Reading a minibinder interface one substitution at a time

A tryptophan sits on a strand of the target, the pyruvate/ketoisovalerate oxidoreductase catalytic domain-containing protein, in a site that also takes in helical methionines and a glycine-rich loop. Facing it is a 63-residue minibinder. Computation, with no measurement, supplies every structure here and every verdict on whether binding rises, falls or holds steady.

Target sequence: MTGMIFSGFGGQGILTTGMIAAEAGMKLGMHVTWYPSYGSQMRGGTANCSVKLDTKDIASPYVKEIDILCAMNAASVDKFQGHMRPGALLLVDAGAVPESHPMREDVQVVRVPVAEIANECENPKGANLVMLGAIAAHTDLFEVETLAKLVDEFFAKKGKTNPKNKLCLLAGAKCE

Starting binder: QNRREFSKEEVEERMKRLREKFKDVVEEEKDDEDVMDDINLMFDWAEDVYKNGYGIVKLKFDV

The predicted pose of the binder on its target:
């Protein structure tokens, strides 16, 4: 069982990031739950997506203990880090979450300069894909090259082919 | 992958429920291109998931 939460502002590709992670699990033959929360909050409101992956049946879509938290802002860290499993992975947008922001001492924190990396790839809207690359590099969940291929296939099926999306993911996978 | 496929009628009903749950968000955000891109991608993706019978995909919208 792997429980993931992606959280940030609406329009940051939070739902899409969860969809790609869910698709990756499904193509590996895993059982998947995907559970968005997209309140009636206005522009700039919060969005989050819970994804569970298991080789066995999943009884509940709710992530009670978080194995991977992807937080695109400080509010997302505050909302979810209390539910992280000790030793779990916390990835944060380095540009949006200051180093002084209180973090759990018993989790692995990975700070990713997602906007800078996306801009270097000439794809500023690819920040969420940078974060997916970082997840792949810091976990045994997905192979980086397999996930990069899936990203291209995901967007091609929707008529939105952009080869810079794979570049964002691969660049994210090189992030410390 | 011996997953159970949904009938055409089951897919249509699931998509109707999903669109209804997002109706208020769509009305509030209809002029925000980035939010609507996310939501429209979600609708297309969810329909594909239902049609192909992949795993258990549970959609719950909290307001």
């Amino acid at each position: 069982m792997t429980g993931m939460i992606f959280s940030g502002f609406g329009g940051q590709g939070i739902l899409t990031t969860g969809m790609i992670a869910a698709e990756a699990g499904m193509k590996l033959g895993m059982h998947v739950t995907w559970y968005p929360s997209y309140g009636s909050q206005m522009r700039g409101g919060t969005a989050n997506c819970s994804v569970k992956l298991d080789t066995k049946d999943i009884a509940s879509p709710y992530v009670k203990e978080i194995d991977i938290l992807c937080a695109m802002n400080a509010a997302s860290v505050d909302k979810f880090q209390g539910h992280m499993r000790p030793g779990a992975l916390l990835l944060v947008d380095a540009g949006a979450v200051p180093e002084s922001h209180p973090m759990r001492e018993d989790v692995q924190v990975v700070r990713v300069p997602v906007a800078e990396i996306a801009n270097e790839c000439e794809n500023p809207k690819g920040a969420n894909l940078v974060m997916l690359g970082a997840i792949a590099a810091h976990t045994d969940l997905f192979e980086v090259e397999t996930l990069a291929k899936l990203v291209d296939e995901f967007f091609a099926k929707k008529g939105k082919t952009n080869p810079k999306n794979k570049l964002c993911l691969l660049a994210g996978a090189k992030c410390e | 992958q011996n997953r159970r496929e949904f009938s055409k009628e089951e897919v249509e009903e699931r998509m109707k429920r999903l669109r209804e749950k997002f109706k208020d968000v769509v009305e509030e955000e209809k002029d925000d291109e980035d939010v609507m891109d996310d939501i429209n991608l979600m609708f297309d993706w969810a329909e594909d998931v239902y049609k192909n019978g992949y795993g258990i995909v549970k959609l719950k919208f909290d307001v």

Each step makes a substitution in the binder and compares the result with the running best. A substitution is carried forward only if it ranks higher.

Step 1. Binder M42, in helix 2, rests against target M19 and W34. What does M42I do?

Prediction: Computed binding goes down. The isoleucine keeps target W34 and trades M19 for L15 and P36, while binder D38 loses a hydrogen bond to the target G13 backbone. A branched side chain probably fits here less well than flexible methionine.

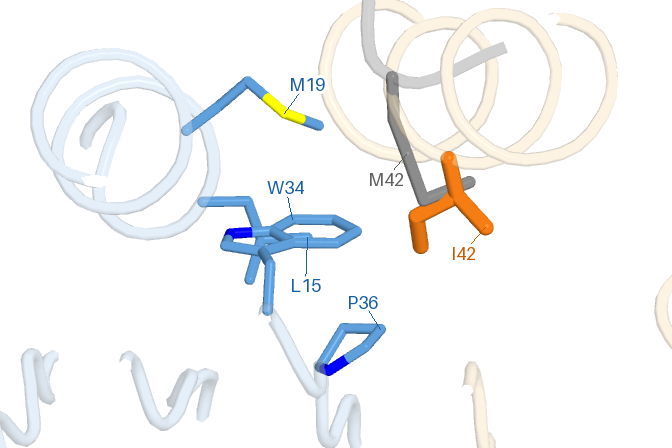
M42I is shown with the old side chain in gray, the new one in orange, and target L15, M19, W34 and P36 in blue. In every panel, a dashed line is a polar contact in that particular model; the text counts only contacts that most of the models share.

Step 2. Binder W45, in helix 2, contacts target M19, A22, W34 and F154 and hydrogen-bonds to E23. How does W45I fare?

Prediction: It is expected to hurt. The binder shifts, and the isoleucine reaches only target M19 and W34. Losing the broad indole ring and its hydrogen-bond donor is the likely cost.

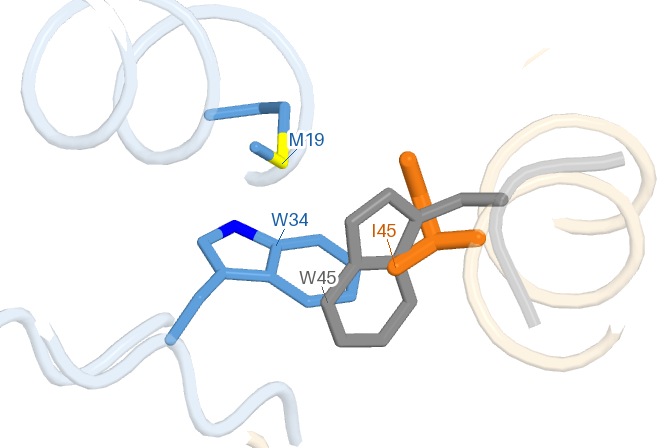
W45I appears beside target M19 and W34, with the old binder laid onto the new pose.

Step 3. Binder D34, in helix 2, touches target G11 and forms a salt bridge with K125. What follows from D34P?

Prediction: Predicted binding is essentially unchanged. Proline keeps the contact with target G11 but cannot form the salt bridge, which suggests that this charge pair adds little.

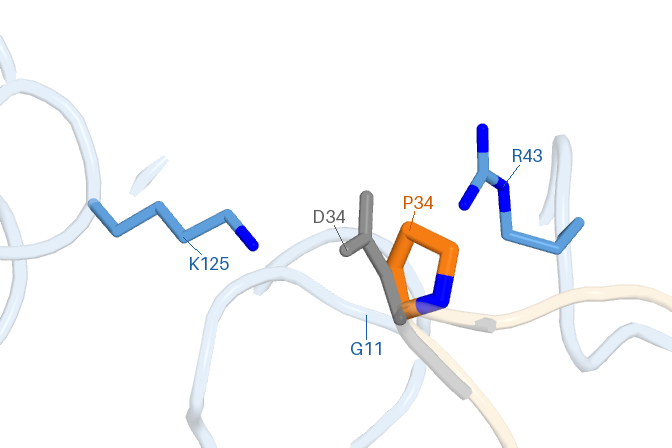
D34P is shown with target G11, R43 and K125.

Step 4. Binder E29, in helix 1, only grazes target Q41, M42 and R43. Does removing its charge with E29Q matter?

Prediction: The variant ranks about the same. Glutamine just brushes target R43, so the position seems too peripheral for its charge to count.

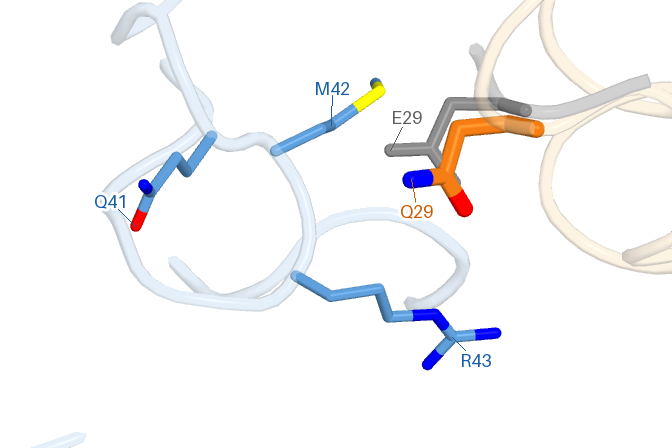
E29Q is drawn near target Q41, M42 and R43.

Step 5. Binder L59, a loop residue, lies against target W34. What is the effect of L59F?

Prediction: Computed binding holds about level. Phenylalanine meets the same tryptophan, and its ring apparently offers no advantage over leucine.

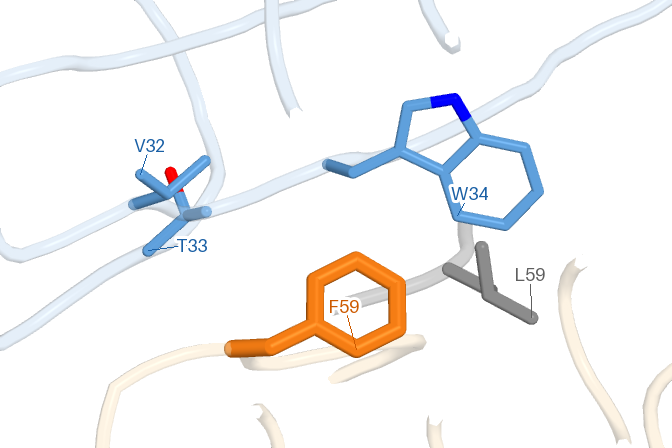
L59F is seen with target V32, T33 and W34, the old binder overlaid on the new pose.

Step 6. Binder G55, in a loop, has no lasting contact with the target. What happens with G55D?

Prediction: It is predicted to stabilize the complex greatly, and this variant becomes the running best. The aspartate has no lasting contact either, but other binder residues gain some: I56 meets target M26, K21 meets target P36, and Q1 forms a backbone hydrogen bond with target H31. Binder D34 and L41 lose touch with target G11 and M19, respectively. Replacing flexible glycine may favor a loop shape that presents its neighbors better, though no direct contact explains the gain.

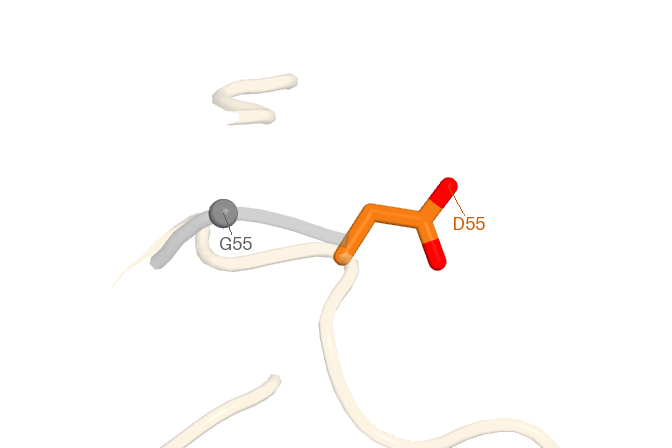
G55D is shown with the old binder laid onto the new pose and no target residue close enough to draw.

Step 7. Binder D38, in helix 2, sits against target G11 and hydrogen-bonds to the backbone of G11, Q12 and G13. How does the longer acid of D38E compare?

Prediction: There is little change in predicted binding, so the running best still carries G55D alone. Glutamate bonds to the backbone of target G11 and G13 through T16, and to the T16 side chain, while binder L41 loses contact with T16. Backbone NH groups suit either carboxylate, and the cost of ordering a longer side chain may offset the added bonds.

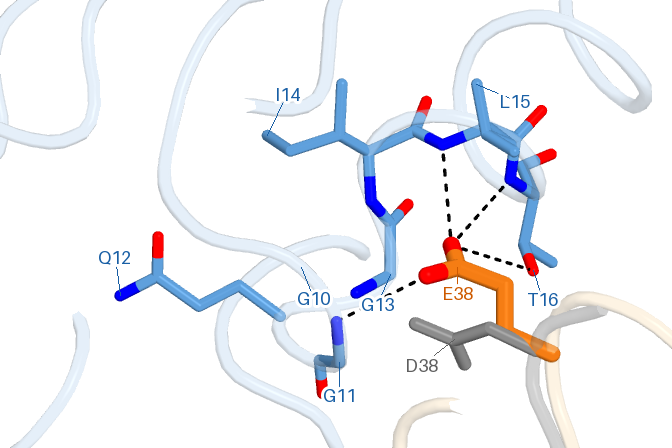
D38E is drawn against the target stretch from G10 to T16.

Step 8. Binder Q1, at the N-terminus, hydrogen-bonds to the target M26 backbone and has a backbone hydrogen bond with H31. What does Q1H change?

Prediction: It ranks roughly level with the running best. Histidine only skims target H31 and D57, so those terminal hydrogen bonds look dispensable.

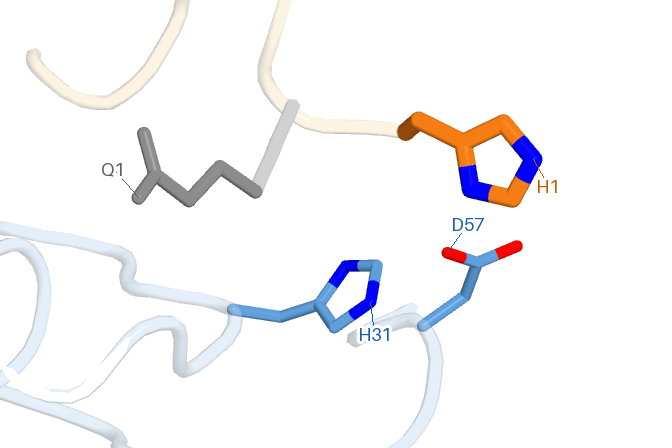
Q1H appears with target H31 and D57, the old binder superimposed on the new pose.

Step 9. In the running best, binder L59 makes only glancing contact with target Y35. What comes of L59M?

Prediction: It is expected neither to help nor to hurt. Methionine is just as loosely placed by target Y35, consistent with a position that contributes little.

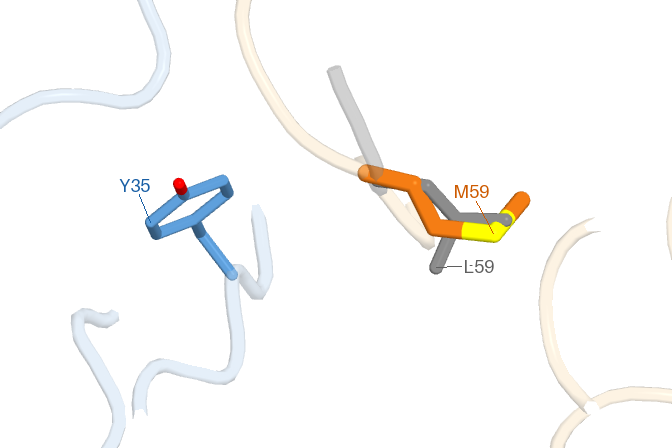
L59M is shown beside target Y35.

Step 10. Binder E29 now has no consistent partner on the target. Does shortening it with E29D make a difference?

Prediction: Computed binding stays about where it was. Aspartate scarcely reaches target R43, again suggesting a tolerant spot on the rim.

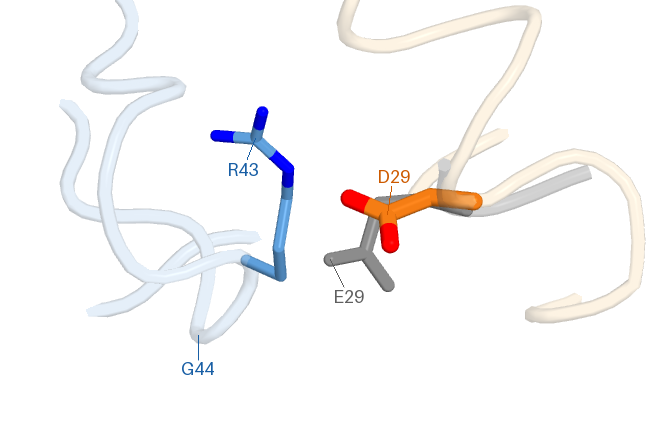
E29D is drawn with target R43 and G44.

Step 11. Binder K58, in a loop, lies along target T33, Y35 and P61, and its backbone hydrogen-bonds to that of W34. How does K58Y rank?

Prediction: It ranks lower. Tyrosine keeps the same partners, so the local contacts do not explain the drop. Binder Q1 loses its bond to target H31, but that bond also disappears in step 8 with no clear penalty.

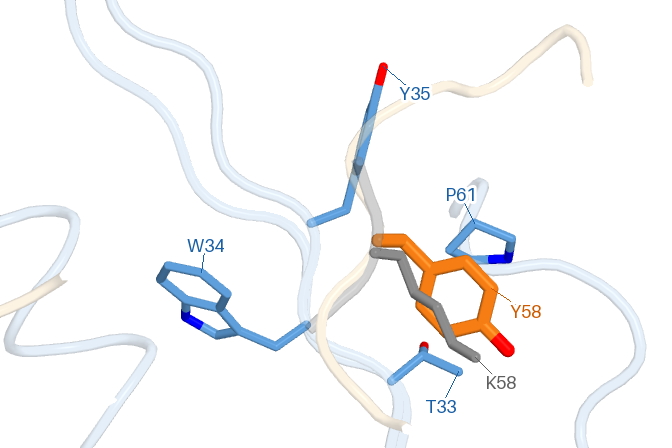
K58Y is shown among target T33, W34, Y35 and P61.

Step 12. Binder D44, in helix 2, makes a backbone hydrogen bond with target K158. What is expected of D44L?

Prediction: Predicted binding is much the same. Leucine leans against target K158, and a nonpolar contact with the lysine's long side chain may stand in for the polar one.

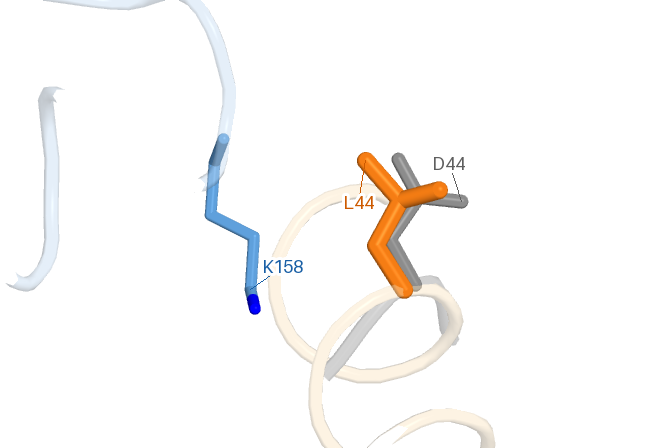
D44L appears next to target K158.

Step 13. Binder E28, in helix 1, lightly brushes target Q41 and M42. What does the charge reversal E28K do?

Prediction: The ranking hardly moves. Lysine makes only a faint contact with target S40, so neither charge appears to engage the target much.

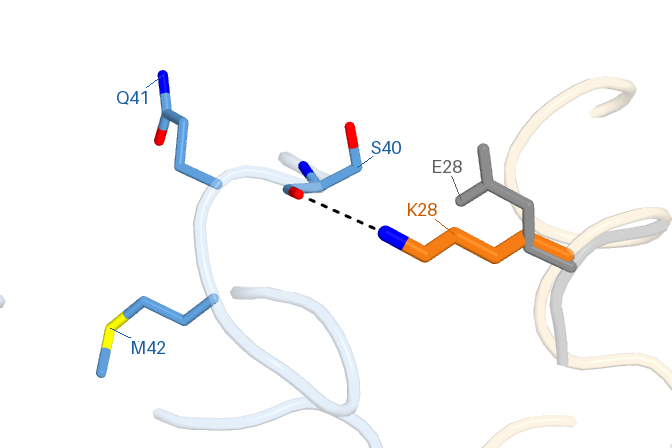
E28K is drawn near target S40, Q41 and M42.

Step 14. Binder I56, in a loop, nestles against target M26 and V32 and pairs its backbone with that of W34. What results from I56H?

Prediction: It is predicted to destabilize the complex. The pose shifts, histidine lies against target H31, and the backbone hydrogen bond moves from target W34 to V32. Binder K21 and F22 also lose target P36. The nonpolar isoleucine probably helps hold the loop in register with the target strand.

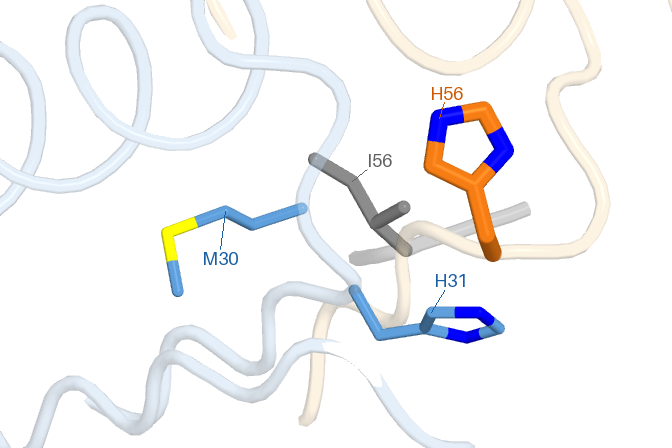
I56H is shown with target M30 and H31, the old binder laid onto the new pose.

Step 15. Binder F22, in helix 1, fits against target L15, P36 and Y38. How does F22V compare?

Prediction: Computed binding goes down sharply. Valine makes no sustained contact with the target. Although hydrophobic, it is presumably too short to span the gap from helix 1 to this nonpolar patch.

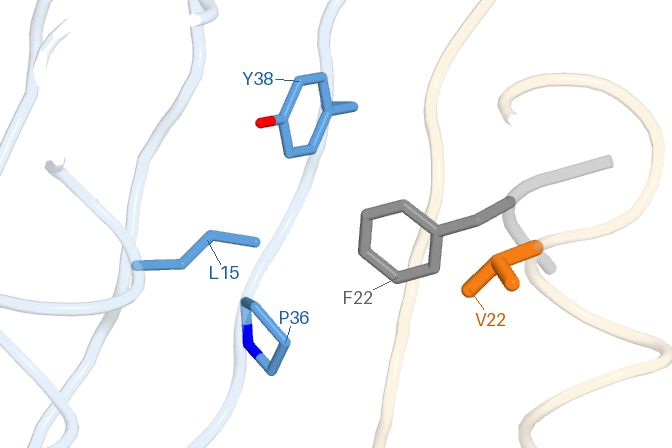
F22V is seen with target L15, P36 and Y38.

Step 16. Binder W45 now contacts target M19, E23, W34 and F154, still hydrogen-bonding to E23. What happens with another aromatic residue, in W45F?

Prediction: Predicted binding is greatly reduced. Phenylalanine touches target M19, M26 and W34 but, like isoleucine, loses F154 and the bond to E23. The site therefore seems to want the reach and NH group of the indole, which a plain benzene ring cannot supply.

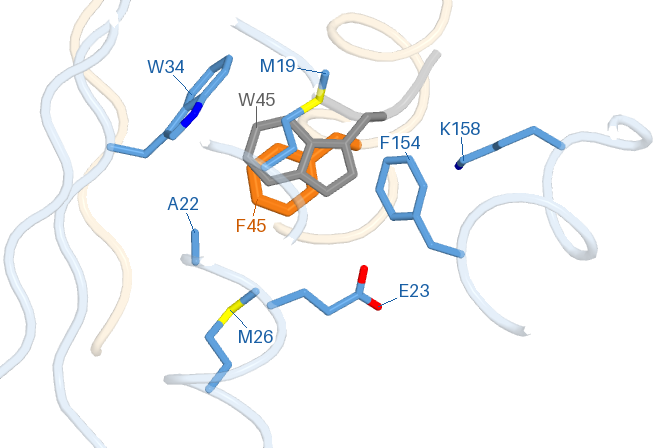
W45F is drawn among target M19, A22, E23, M26, W34, F154 and K158.

Step 17. Binder K21, in helix 1, rests on target P36. What is the effect of K21Q?

Prediction: It is expected to help, and it joins G55D in the running best. Glutamine hydrogen-bonds to the target P36 backbone, and binder D34 regains contact with target G11. Because that contact also returns in several neutral variants, the bond from the amide to proline's carbonyl is the likelier cause.

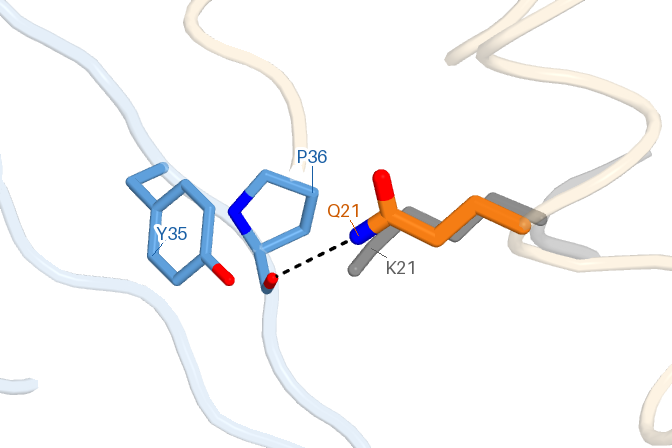
K21Q appears beside target Y35 and P36.

Step 18. Binder M42 still sits against target M19 and W34. How does M42Y fare?

Prediction: It ranks far lower. The binder cannot be placed reliably on the target, so there are no new contacts to interpret. A rigid, bulky ring may not fit this space, which would agree with the preference for a flexible chain suggested by M42I.

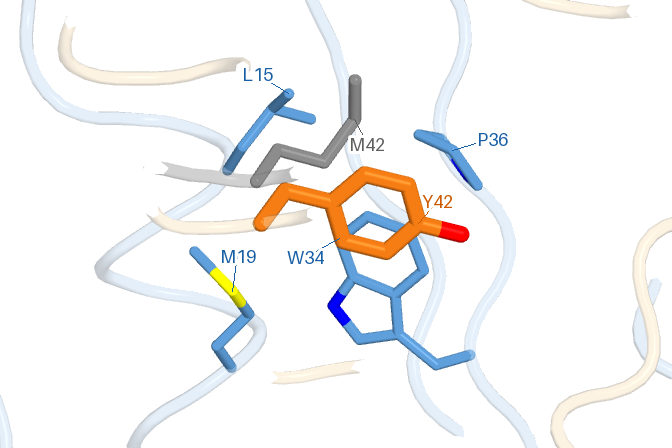
M42Y is shown with target L15, M19, W34 and P36.

Step 19. Binder F61, in the loop near the C-terminus, has only marginal contact with target Y62. What does F61G do?

Prediction: Predicted binding is improved, and the substitution is kept. Glycine is just as marginal at target Y62, but binder N2 gains a hydrogen bond to the target M30 backbone and a contact with H31. Removing the ring may let the chain ends settle differently, although the contacts at position 61 do not account for the gain.

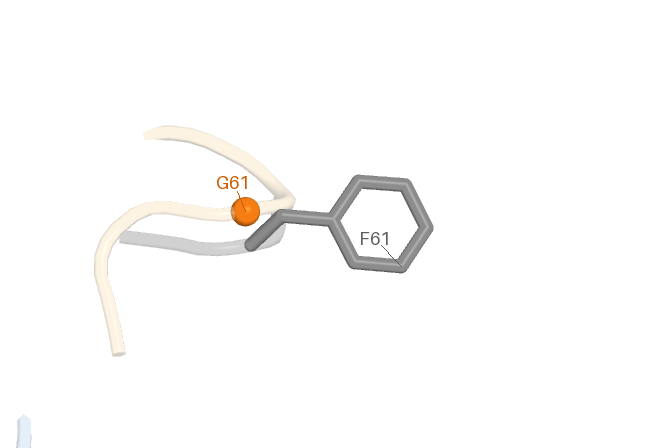
F61G is shown with no target residue near enough to draw.

The overall best design is G55D + K21Q + F61G. It ranks far higher than the start, and its interface is predicted with confidence.

Final binder: QNRREFSKEEVEERMKRLREQFKDVVEEEKDDEDVMDDINLMFDWAEDVYKNGYDIVKLKGDV

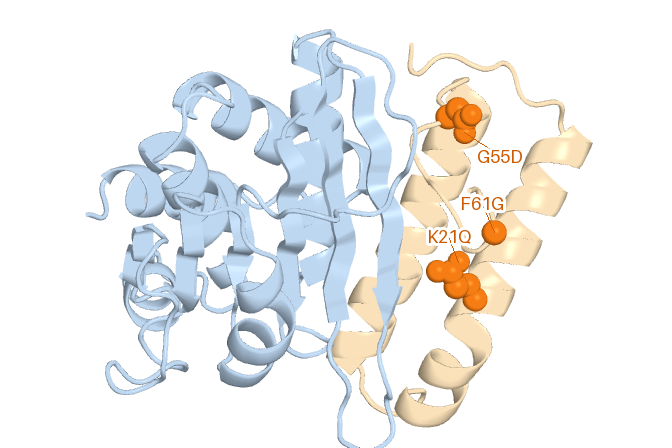
The whole final complex shows the target in pale blue, the binder in pale orange, and the side chains that differ from the start as orange spheres.

The predictions favor a binder built around three well-fitted, largely nonpolar side chains. Phenylalanine at 22 reaches target L15, P36 and Y38, flexible methionine at 42 lies against target L15, M19 and W34, and tryptophan at 45 covers target M19, W34 and F154 while bonding to E23. Beside them, an acid at binder position 38, either aspartate or glutamate, meets the backbone of the target's glycine-rich loop, and glutamine is preferred to lysine at binder position 21.

In the binder's loop, the predictions favor isoleucine at 56 and lysine at 58, both pairing with the target W34 backbone, along with aspartate at 55 and glycine at 61, whose benefits appear indirect. Binder positions 1, 28, 29, 34, 44 and 59 tolerate the substitutions tried. The changes to avoid, as modelled, are a short side chain at 22, a branched or aromatic one at 42, a smaller hydrophobe at 45, histidine at 56 and tyrosine at 58.